Fitting an antibody to a response regulator

The site posed a problem of mixed chemistry. Leucines, a valine and a proline offered hydrophobic surface, but charged side chains of both signs lay among them, and a binder had to cover the one while accommodating the other. The target was a two-component system response regulator from an Acidobacteriota bacterium, possibly a single domain of it, and the binder was an antibody Fv. Every structure and every effect on binding described here was computed, and none was measured.

The target sequence: MALMPGKAKILVIDDDDKALGIARRQLEAAGYDVITSESALKLPVIVQREKPDLVLLDVEMPALRGEHVLELSKMFDFLRNIPIVLHSAKSDEELQALVAKSSARGYIRKTANHLAFIQQIEKYVLDSTQGGA

The starting binder: VH: EVQLQESGPSLVKPSQTLSLTCSVTGDSVSSDDWSWIRKFPGNKLEYMGYIFDSGSIDYHPSLKSRISITRDTSKNQYYLQLNSVTTEDTATYYCASETDLVWGAGTTVTVSS VL: DIVLTQSPATLSVTPGDSVSLSCRASQSIIFFLHWYQQKSHESPRLLIKYASTLASGIPSRFSGSGSGTDFTLSINSVETEDFGMYFCQQTISFPLTFGGGTKLEIK

This is the structural model for those sequences.
């Protein structure tokens, strides 16, 4: 039975509401349920209430540092094994270093075109919902 | 930049319903998370309720039976209703943006016969 | 419910003194602890978010530290505009809760 991406719920965190709007439109067109927030302040309560399958987190938000992302990754792994995927205009080298430091599941560059963006989201969602490691 | 302003009565009689309006400018009421918070005499702050951009709401458990938070996108406002008030509900009431953590100026409500 | 206990309740100081305000959580809140200042006749103003990140427009004499259950707001060389109430808030779980406050007053 093929996985139906329209049942997966994605939480997008970015302090740029234009970026949130773009990501929401792309993901909803691909059939995902989408929750957006301009702030990471409420991440724990949003995750506990909405139970997303993936968190797409902008790392260009100046209030969050790598140690914060690490602690969030540990908490979400404990609660429901919810992956954090970083979303950024930073270089691949910078993001690979941040993923290694933060234990995020991976990253998607904001320079990805619409098709590449959705394909990468599908990969991460499939990994999380099928018990990927 | 987001700005919030509370409005409503300054005096309410016991057993009546307290109704407050938060008027929002600089942001859409449907694109952010919003809250109502009150400050009692003696400087104790109490979080009353939280409305998500999705429309989901979390109420403080002690208020859950008598509180309602709603919003009106066309007026860019959100509302607090607190039923069956007592003198213990005398407080300054604030609305707040949860994204920017910006508070309104506050409105003082006295519950007295 | 997560209880935040602030101490001291009142702190009397002379401008130029350096001070520390304590907030203790009843269970771990990791770094989801935020500090607000409220001066007389004003609404609360965010000072510190995520335990240690200075909010926009806040003077560098303010700093925050701690994680888990023990948190500190520090003011290096208190200025006359710093007198007022200080509150901590947790955002890790509903209901969101505040500490009882610390009043910073002139000696």
């Amino acid at each position: 039975m093929a996985l139906m991406p329209g049942k997966a719920k994605i939480l997008v965190i970015d302090d740029d509401d234009k970026a949130l709007g773009i990501a929401r439109r792309q993901l909803e067109a691909a059939g995902y349920d989408v929750i957006t927030s301009e702030s990471a302040l409420k991440l724990p309560v949003i995750v506990q209430r909405e139970k997303p399958d993936l968190v797409l987190l902008d790392v260009e938000m100046p209030a969050l540092r790598g140690e914060h992302v690490l602690e969030l990754s540990k908490m979400f792994d404990f609660l429901r094994n919810i992956p954090i995927v970083l979303h950024s205009a930073k270089s691949d080298e910078e993001l690979q270093a941040l993923v290694a430091k933060s234990s995020a599941r991976g990253y998607i560059r904001k320079t990805a075109n619409h098709l590449a963006f959705i394909q990468q989201i599908e990969k991460y969602v499939l990994d999380s919902t099928q018990g990927g490691a | 930049e987001v700005q919030l302003q509370e409005s409503g009565p300054s005096l309410v009689k016991p057993s009546q319903t307290l109704s407050l309006t938060c008027s929002v400018t600089g942001d859409s009421v449907s694109s952010d998370d919003w809250s109502w918070i009150r400050k009692f005499p003696g400087n104790k702050l109490e979080y009353m309720g939280y409305i998500f951009d999705s429309g989901s709401i979390d109420y403080h458990p002690s208020l859950k039976s008598r509180i309602s938070i709603t919003r009106d996108t066309s007026k860019n406002q959100y509302y607090l209703q607190l039923n069956s008030v007592t003198t213990e509900d005398t407080a300054t009431y604030y609305c707040a943006s949860e994204t920017d953590l910006v508070w309104g100026a506050g409105t003082t409500v006295t519950v007295s016969s | 419910d997560i209880v935040l206990t602030q101490s001291p309740a009142t702190l009397s100081v002379t401008p130029g003194d350096s001070v520390s305000l304590s907030c203790r959580a009843s269970q771990s809140i990791i770094f989801f602890l935020h500090w607000y200042q409220q001066k007389s006749h004003e609404s609360p103003r965010l000072l510190i978010k995520y335990a240690s990140t200075l909010a926009s427009g806040i003077p560098s004499r303010f700093s925050g530290s701690g994680s888990g259950t023990d948190f500190t707001l520090s003011i290096n060389s208190v200025e006359t505009e710093d007198f007022g109430m200080y509150f901590c808030q947790q955002t890790i779980s509903f209901p969101l809760t505040f500490g009882g406050g610390t009043k910073l007053e002139i000696k």

H: and L: mark the binder's heavy and light chains, and unprefixed residues belong to the target. Numbering is sequential along each chain. At the start, the light chain lay against L41, P44 and the helix bearing H68 and L72, while the heavy chain reached K42 and R49. Each candidate was made from the incumbent, the best design so far, and compared with it.

We began in CDR-H3 with H:E98→L/H:L101→F. The glutamate had lain against K42, with a hydrogen bond involving backbone, and the leucine had touched L41. The predicted verdict was a large loss. No reliable bound arrangement emerged. Removing a polar partner from the lysine or crowding L41 could have been responsible, but the pair did not separate these possibilities.

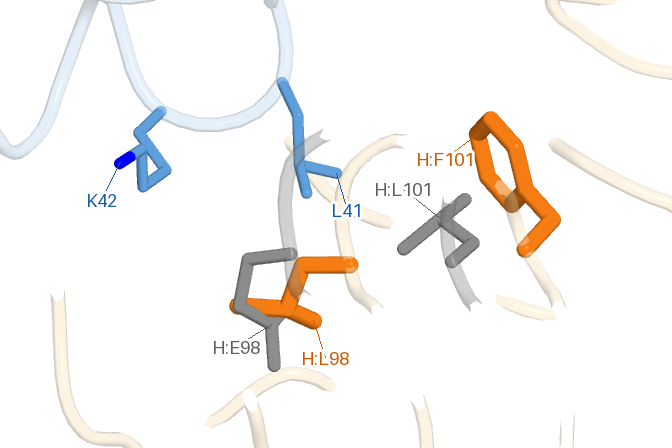
H:E98→L/H:L101→F beside L41 and K42, with old side chains in gray, new ones in orange and target residues in blue. The close-ups each come from a single predicted structure, whose polar contacts are dashed; the discussion ignores those that don't recur across predictions.

L:I30→R altered a CDR-L1 residue that had rested on E71. With this mutation, predicted affinity stayed about where it was. The arginine formed a salt bridge with E71 and touched M75, and L:K49 reached L41. An exposed ion pair often barely repays the water it displaces, which may be why the incumbent held its place.

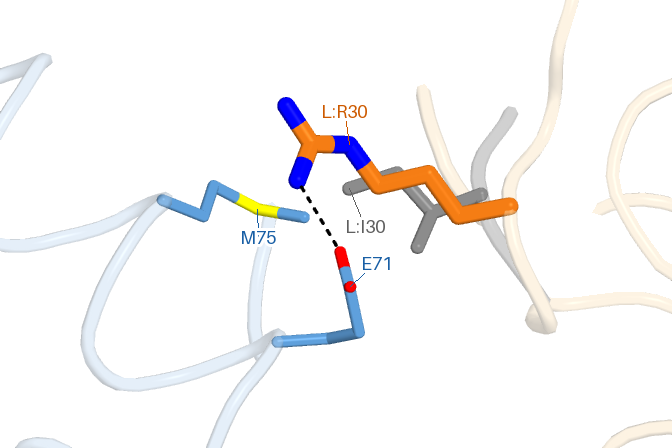
L:I30→R with E71 and M75.

Next came H:D53→K/H:E98→Q. The aspartate, in CDR-H2, had no steady target contact, and the glutamate was the one beside K42. Following these mutations, predicted binding was enhanced, and the candidate became the incumbent. The pose shifted, with the new lysine only grazing T36, S37 and E38 and the glutamine grazing K42. H:D32 gained a salt bridge to K42, H:F52 reached V45, and H:S56 hydrogen-bonded to E50. H:Y50 left K42, while H:L101 and L:H34 left L41. Shedding negative charge near E38 and E50 plausibly helped, though neither mutation could be credited alone.

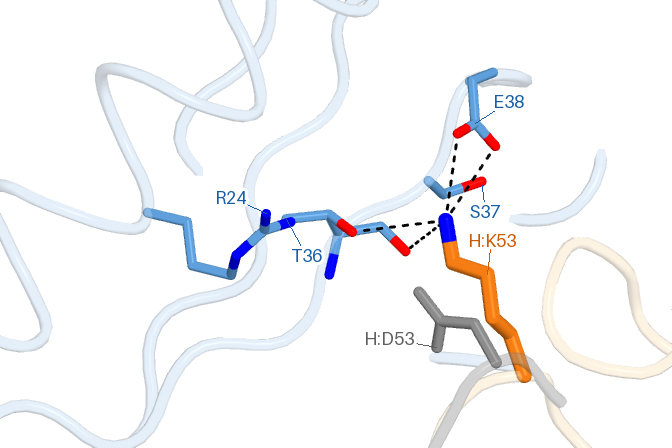
H:D53→K with R24, T36, S37 and E38.

H:D33→K reversed a charge in CDR-H1, where the aspartate had lain against K42 and formed a salt bridge with it. The verdict was a large computed loss. The complex could no longer be placed with confidence, probably because an attraction had become a repulsion between two lysines.

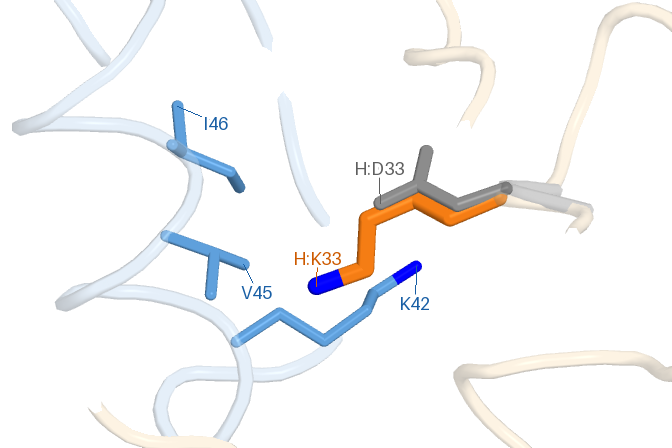
H:D33→K laid onto the earlier design's pose, with K42, V45 and I46.

In CDR-L3, L:I92→L exchanged one isomer for another at a position touching P44 and M75. With leucine, predicted affinity fell sharply. There was no dependable pose to inspect. Isoleucine branches closer to the backbone than leucine does, and that shape may have mattered to the fit or to the loop's conformation.

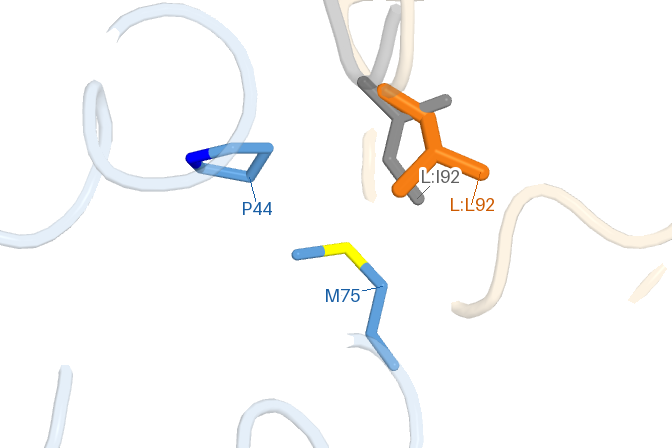
L:I92→L laid onto the earlier design's pose, with P44 and M75.

L:F31→I replaced a CDR-L1 ring that had contacted L41 and H68. Following the mutation, modelled binding was stronger, and the isoleucine was carried forward. It kept H68 and met L64 in place of L41. H:L101 and L:H34 returned to L41 and L:I30 reached H68, although L:F94 lost its contacts with Q48. The smaller side chain seemed to let its neighbours settle more closely onto the target.

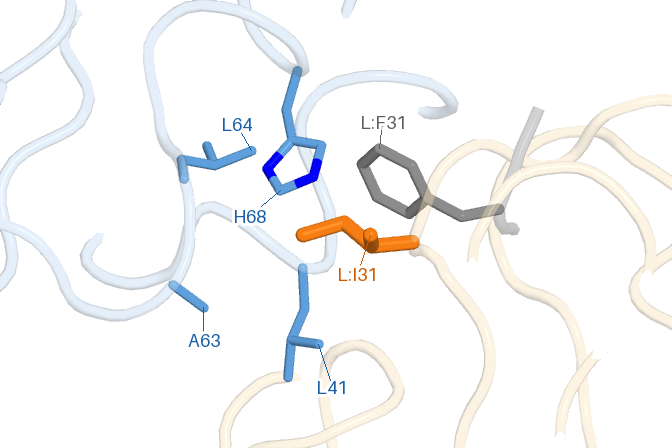
L:F31→I with L41, A63, L64 and H68.

H:I57→Y concerned a CDR-H2 residue whose contact was a backbone hydrogen bond to R49. The predicted verdict was a heavy loss. That bond survived, but H:F52 lost I46, H:S54 lost its hydrogen bond to E50, and the bridge from H:D32 to K42 disappeared. The ring apparently disturbed the seating of the heavy chain without adding a contact of its own.

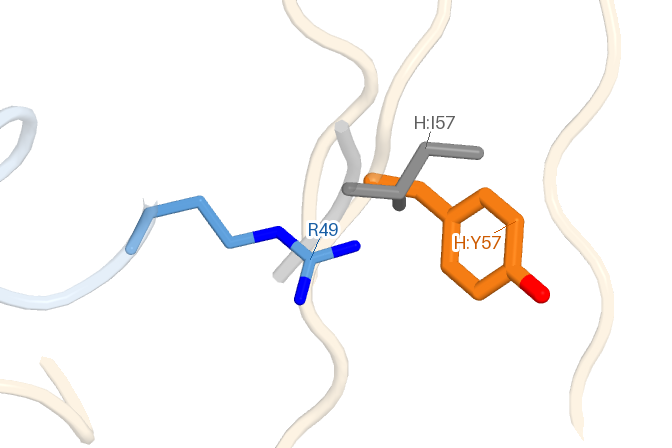
H:I57→Y with R49.

In the same loop, H:S54→R replaced the serine that hydrogen-bonded to E50. With arginine, predicted affinity rose, and this became the incumbent. The long side chain formed salt bridges with the target's D33 and E50, hydrogen-bonded to the backbone of V34 and lay along I35. Reaching so many partners presumably outweighed the repulsion from nearby K9.

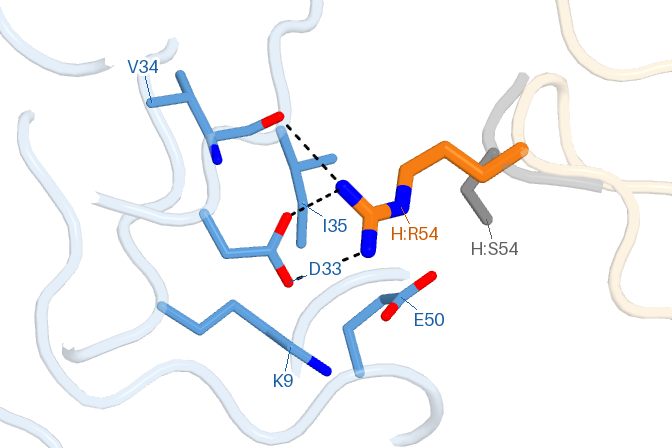
H:S54→R with the target's K9, D33, V34, I35 and E50.

L:F32→G removed the CDR-L1 ring that sat against L41, P44 and L72. Following this mutation, predicted binding was greatly reduced. No credible pose remained. Glycine would have left that hydrophobic patch uncovered, and it may also have loosened the loop.

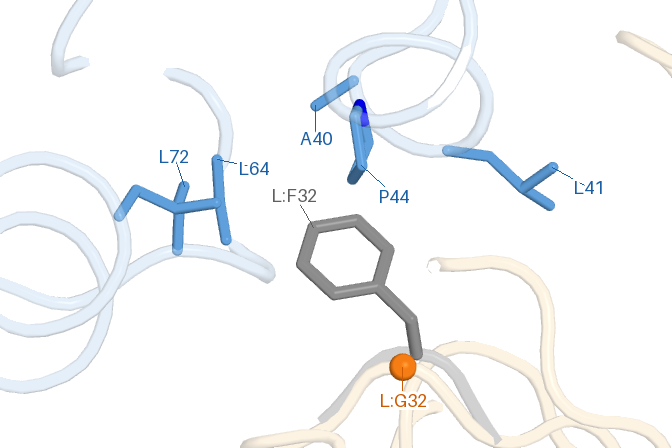
L:F32→G laid onto the earlier design's pose, with A40, L41, P44, L64 and L72.

H:S56→R lengthened a CDR-H2 residue that only brushed R49 and E50. The computed verdict was a large loss. The binder found no well-defined position. Although E50 offered an opposite charge, the arginine would also have stood close to R49 and H:R54, so crowding and repulsion were both plausible causes.

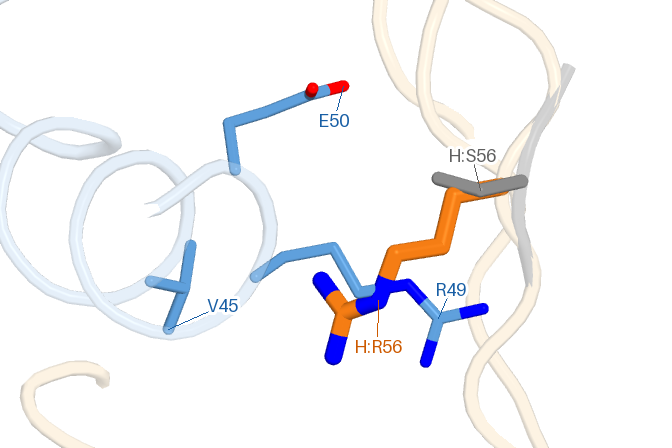
H:S56→R laid onto the earlier design's pose, with V45, R49 and E50.

L:F32→Y added a hydroxyl to the ring on L41, P44 and L72. With tyrosine, predicted affinity fell. The ring kept all three contacts and gained hydrogen bonds to the backbone of A40 and L41. Elsewhere H:S56 bonded to E50, L:I30 reached M75 and L:I92 reached L72, but L:H34 and L:T91 came off L41 and H:K53 lost a hydrogen bond to T36. Accommodating the hydroxyl may have cost more in packing around L41 than the new bonds returned.

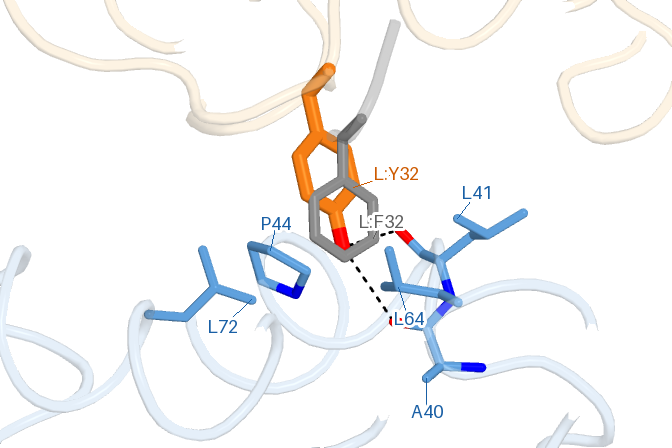
L:F32→Y with A40, L41, P44, L64 and L72.

H:I57→W revisited the residue with the backbone hydrogen bond to R49. Following the mutation, modelled binding was reduced. The tryptophan made no steady target contact, and both H:F52 and L:F94 lost V45, while L:T91 traded packing on L41 for a hydrogen bond to its backbone. Like tyrosine, it seemed to unsettle other contacts, though nothing in them explained why the larger ring cost less.

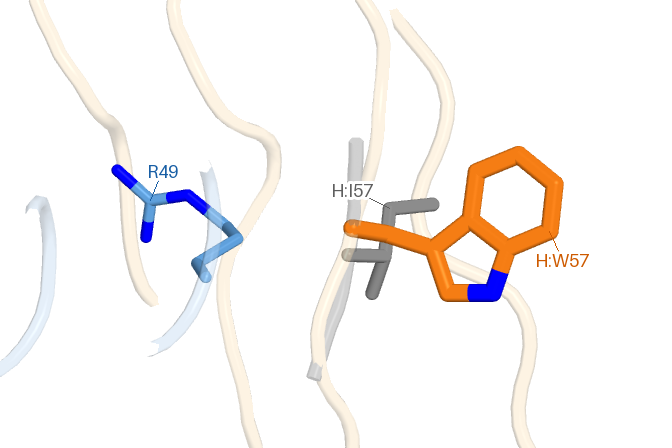
H:I57→W with R49.

H:L101→I moved the branch point of the CDR-H3 side chain resting on L41. The predicted verdict was a loss. Isoleucine still touched L41, and L:T91 bonded to that residue's backbone. Around K42, however, H:Y50 and H:Q98 gained contacts while H:D32 and H:D33 both lost their salt bridges. A small change of shape had apparently spread to the neighbouring charge pairs.

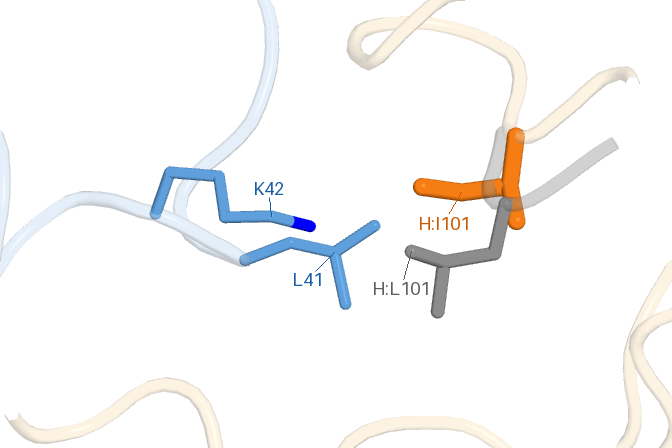
H:L101→I with L41 and K42.

H:S56→W/L:F32→M changed both chains, at the serine skirting R49 and E50 and the ring covering L41, P44 and L72. With this pair, predicted affinity dropped steeply. No trustworthy pose was found. Bulk at H:56 and loss of the ring at L:32 each echoed an earlier setback, but the blame could not be divided.

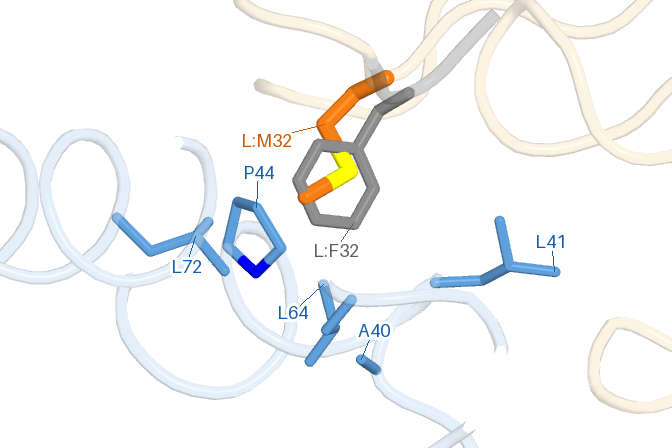
L:F32→M with A40, L41, P44, L64 and L72.

L:I31→F/L:T91→S restored the original ring where isoleucine touched L64 and H68, and trimmed a CDR-L3 threonine that lay against L41. Following these mutations, predicted binding was weaker. Phenylalanine contacted the same two residues, while serine only skimmed L41, P44 and V45. The earlier comparison at L:31 suggested that the ring contributed, and the missing methyl group may have done so too.

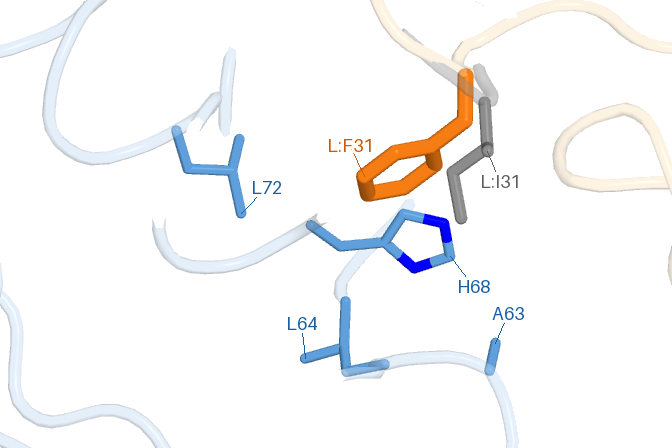
L:I31→F with A63, L64, H68 and L72.

L:Y50→N shortened a well-connected CDR-L2 residue. The tyrosine had touched A40, L41 and A63 and hydrogen-bonded to S39 and the backbone of L41. The computed verdict was a gain, and the asparagine was kept. It made only glancing contact with L41 and A63, while L:T91 switched from packing on L41 to bonding with its backbone. The contacts did not explain the gain, although relief of crowding was one possibility.

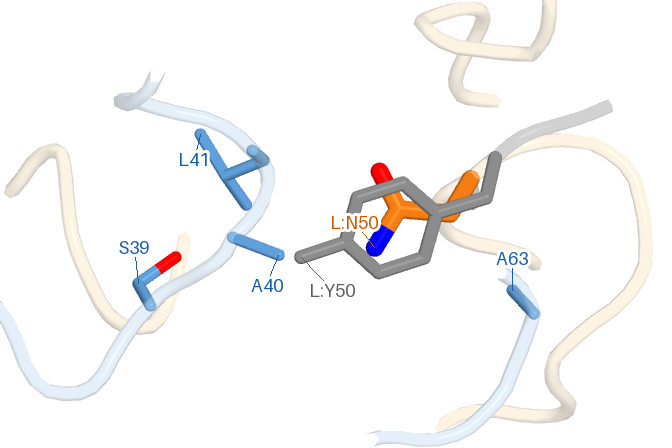
L:Y50→N with S39, A40, L41 and A63.

That candidate was the best overall. It carried H:D53→K/H:S54→R/H:E98→Q/L:F31→I/L:Y50→N, had a confidently modelled interface, and was predicted to bind far better than the starting antibody.

Its sequence: VH: EVQLQESGPSLVKPSQTLSLTCSVTGDSVSSDDWSWIRKFPGNKLEYMGYIFKRGSIDYHPSLKSRISITRDTSKNQYYLQLNSVTTEDTATYYCASQTDLVWGAGTTVTVSS VL: DIVLTQSPATLSVTPGDSVSLSCRASQSIIIFLHWYQQKSHESPRLLIKNASTLASGIPSRFSGSGSGTDFTLSINSVETEDFGMYFCQQTISFPLTFGGGTKLEIK

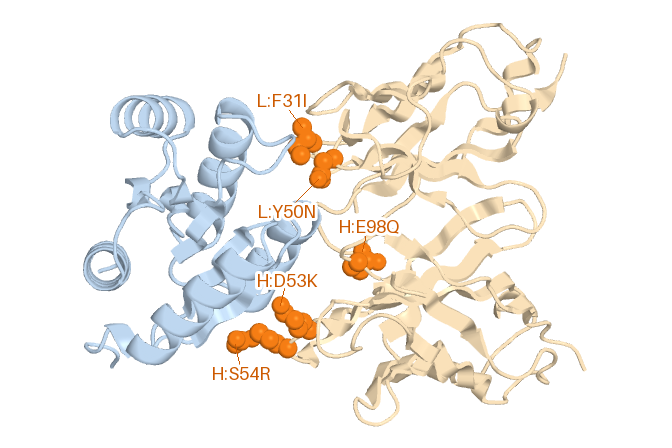
The whole final complex, with the target in pale blue, the binder in pale orange and the side chains that differ from the start as orange spheres.

What, then, did this target want? On its hydrophobic side, the predictions favored precise shapes: phenylalanine at L:32 over L41, P44 and L72, isoleucine at L:92 against P44 and M75, and leucine at H:101 on L41. Beside these they preferred the smaller isoleucine at L:31 and asparagine at L:50 to the original rings. H:F52 and L:F94 covered V45 in the final model, though neither was varied.

On the polar side, the predictions favored charges matched to their local partners. H:D32 and H:D33 met K42, H:D58 met R49, and arginine at H:54 spanned the target's D33 and E50. Lysine at H:53 and glutamine at H:98 were supported only as a pair. The things to avoid were a positive charge at H:33, aromatic rings at H:57, probably any bulky side chain at H:56, and even conservative swaps at L:32, L:92 and H:101, where a slight change of shape was enough to lower predicted binding.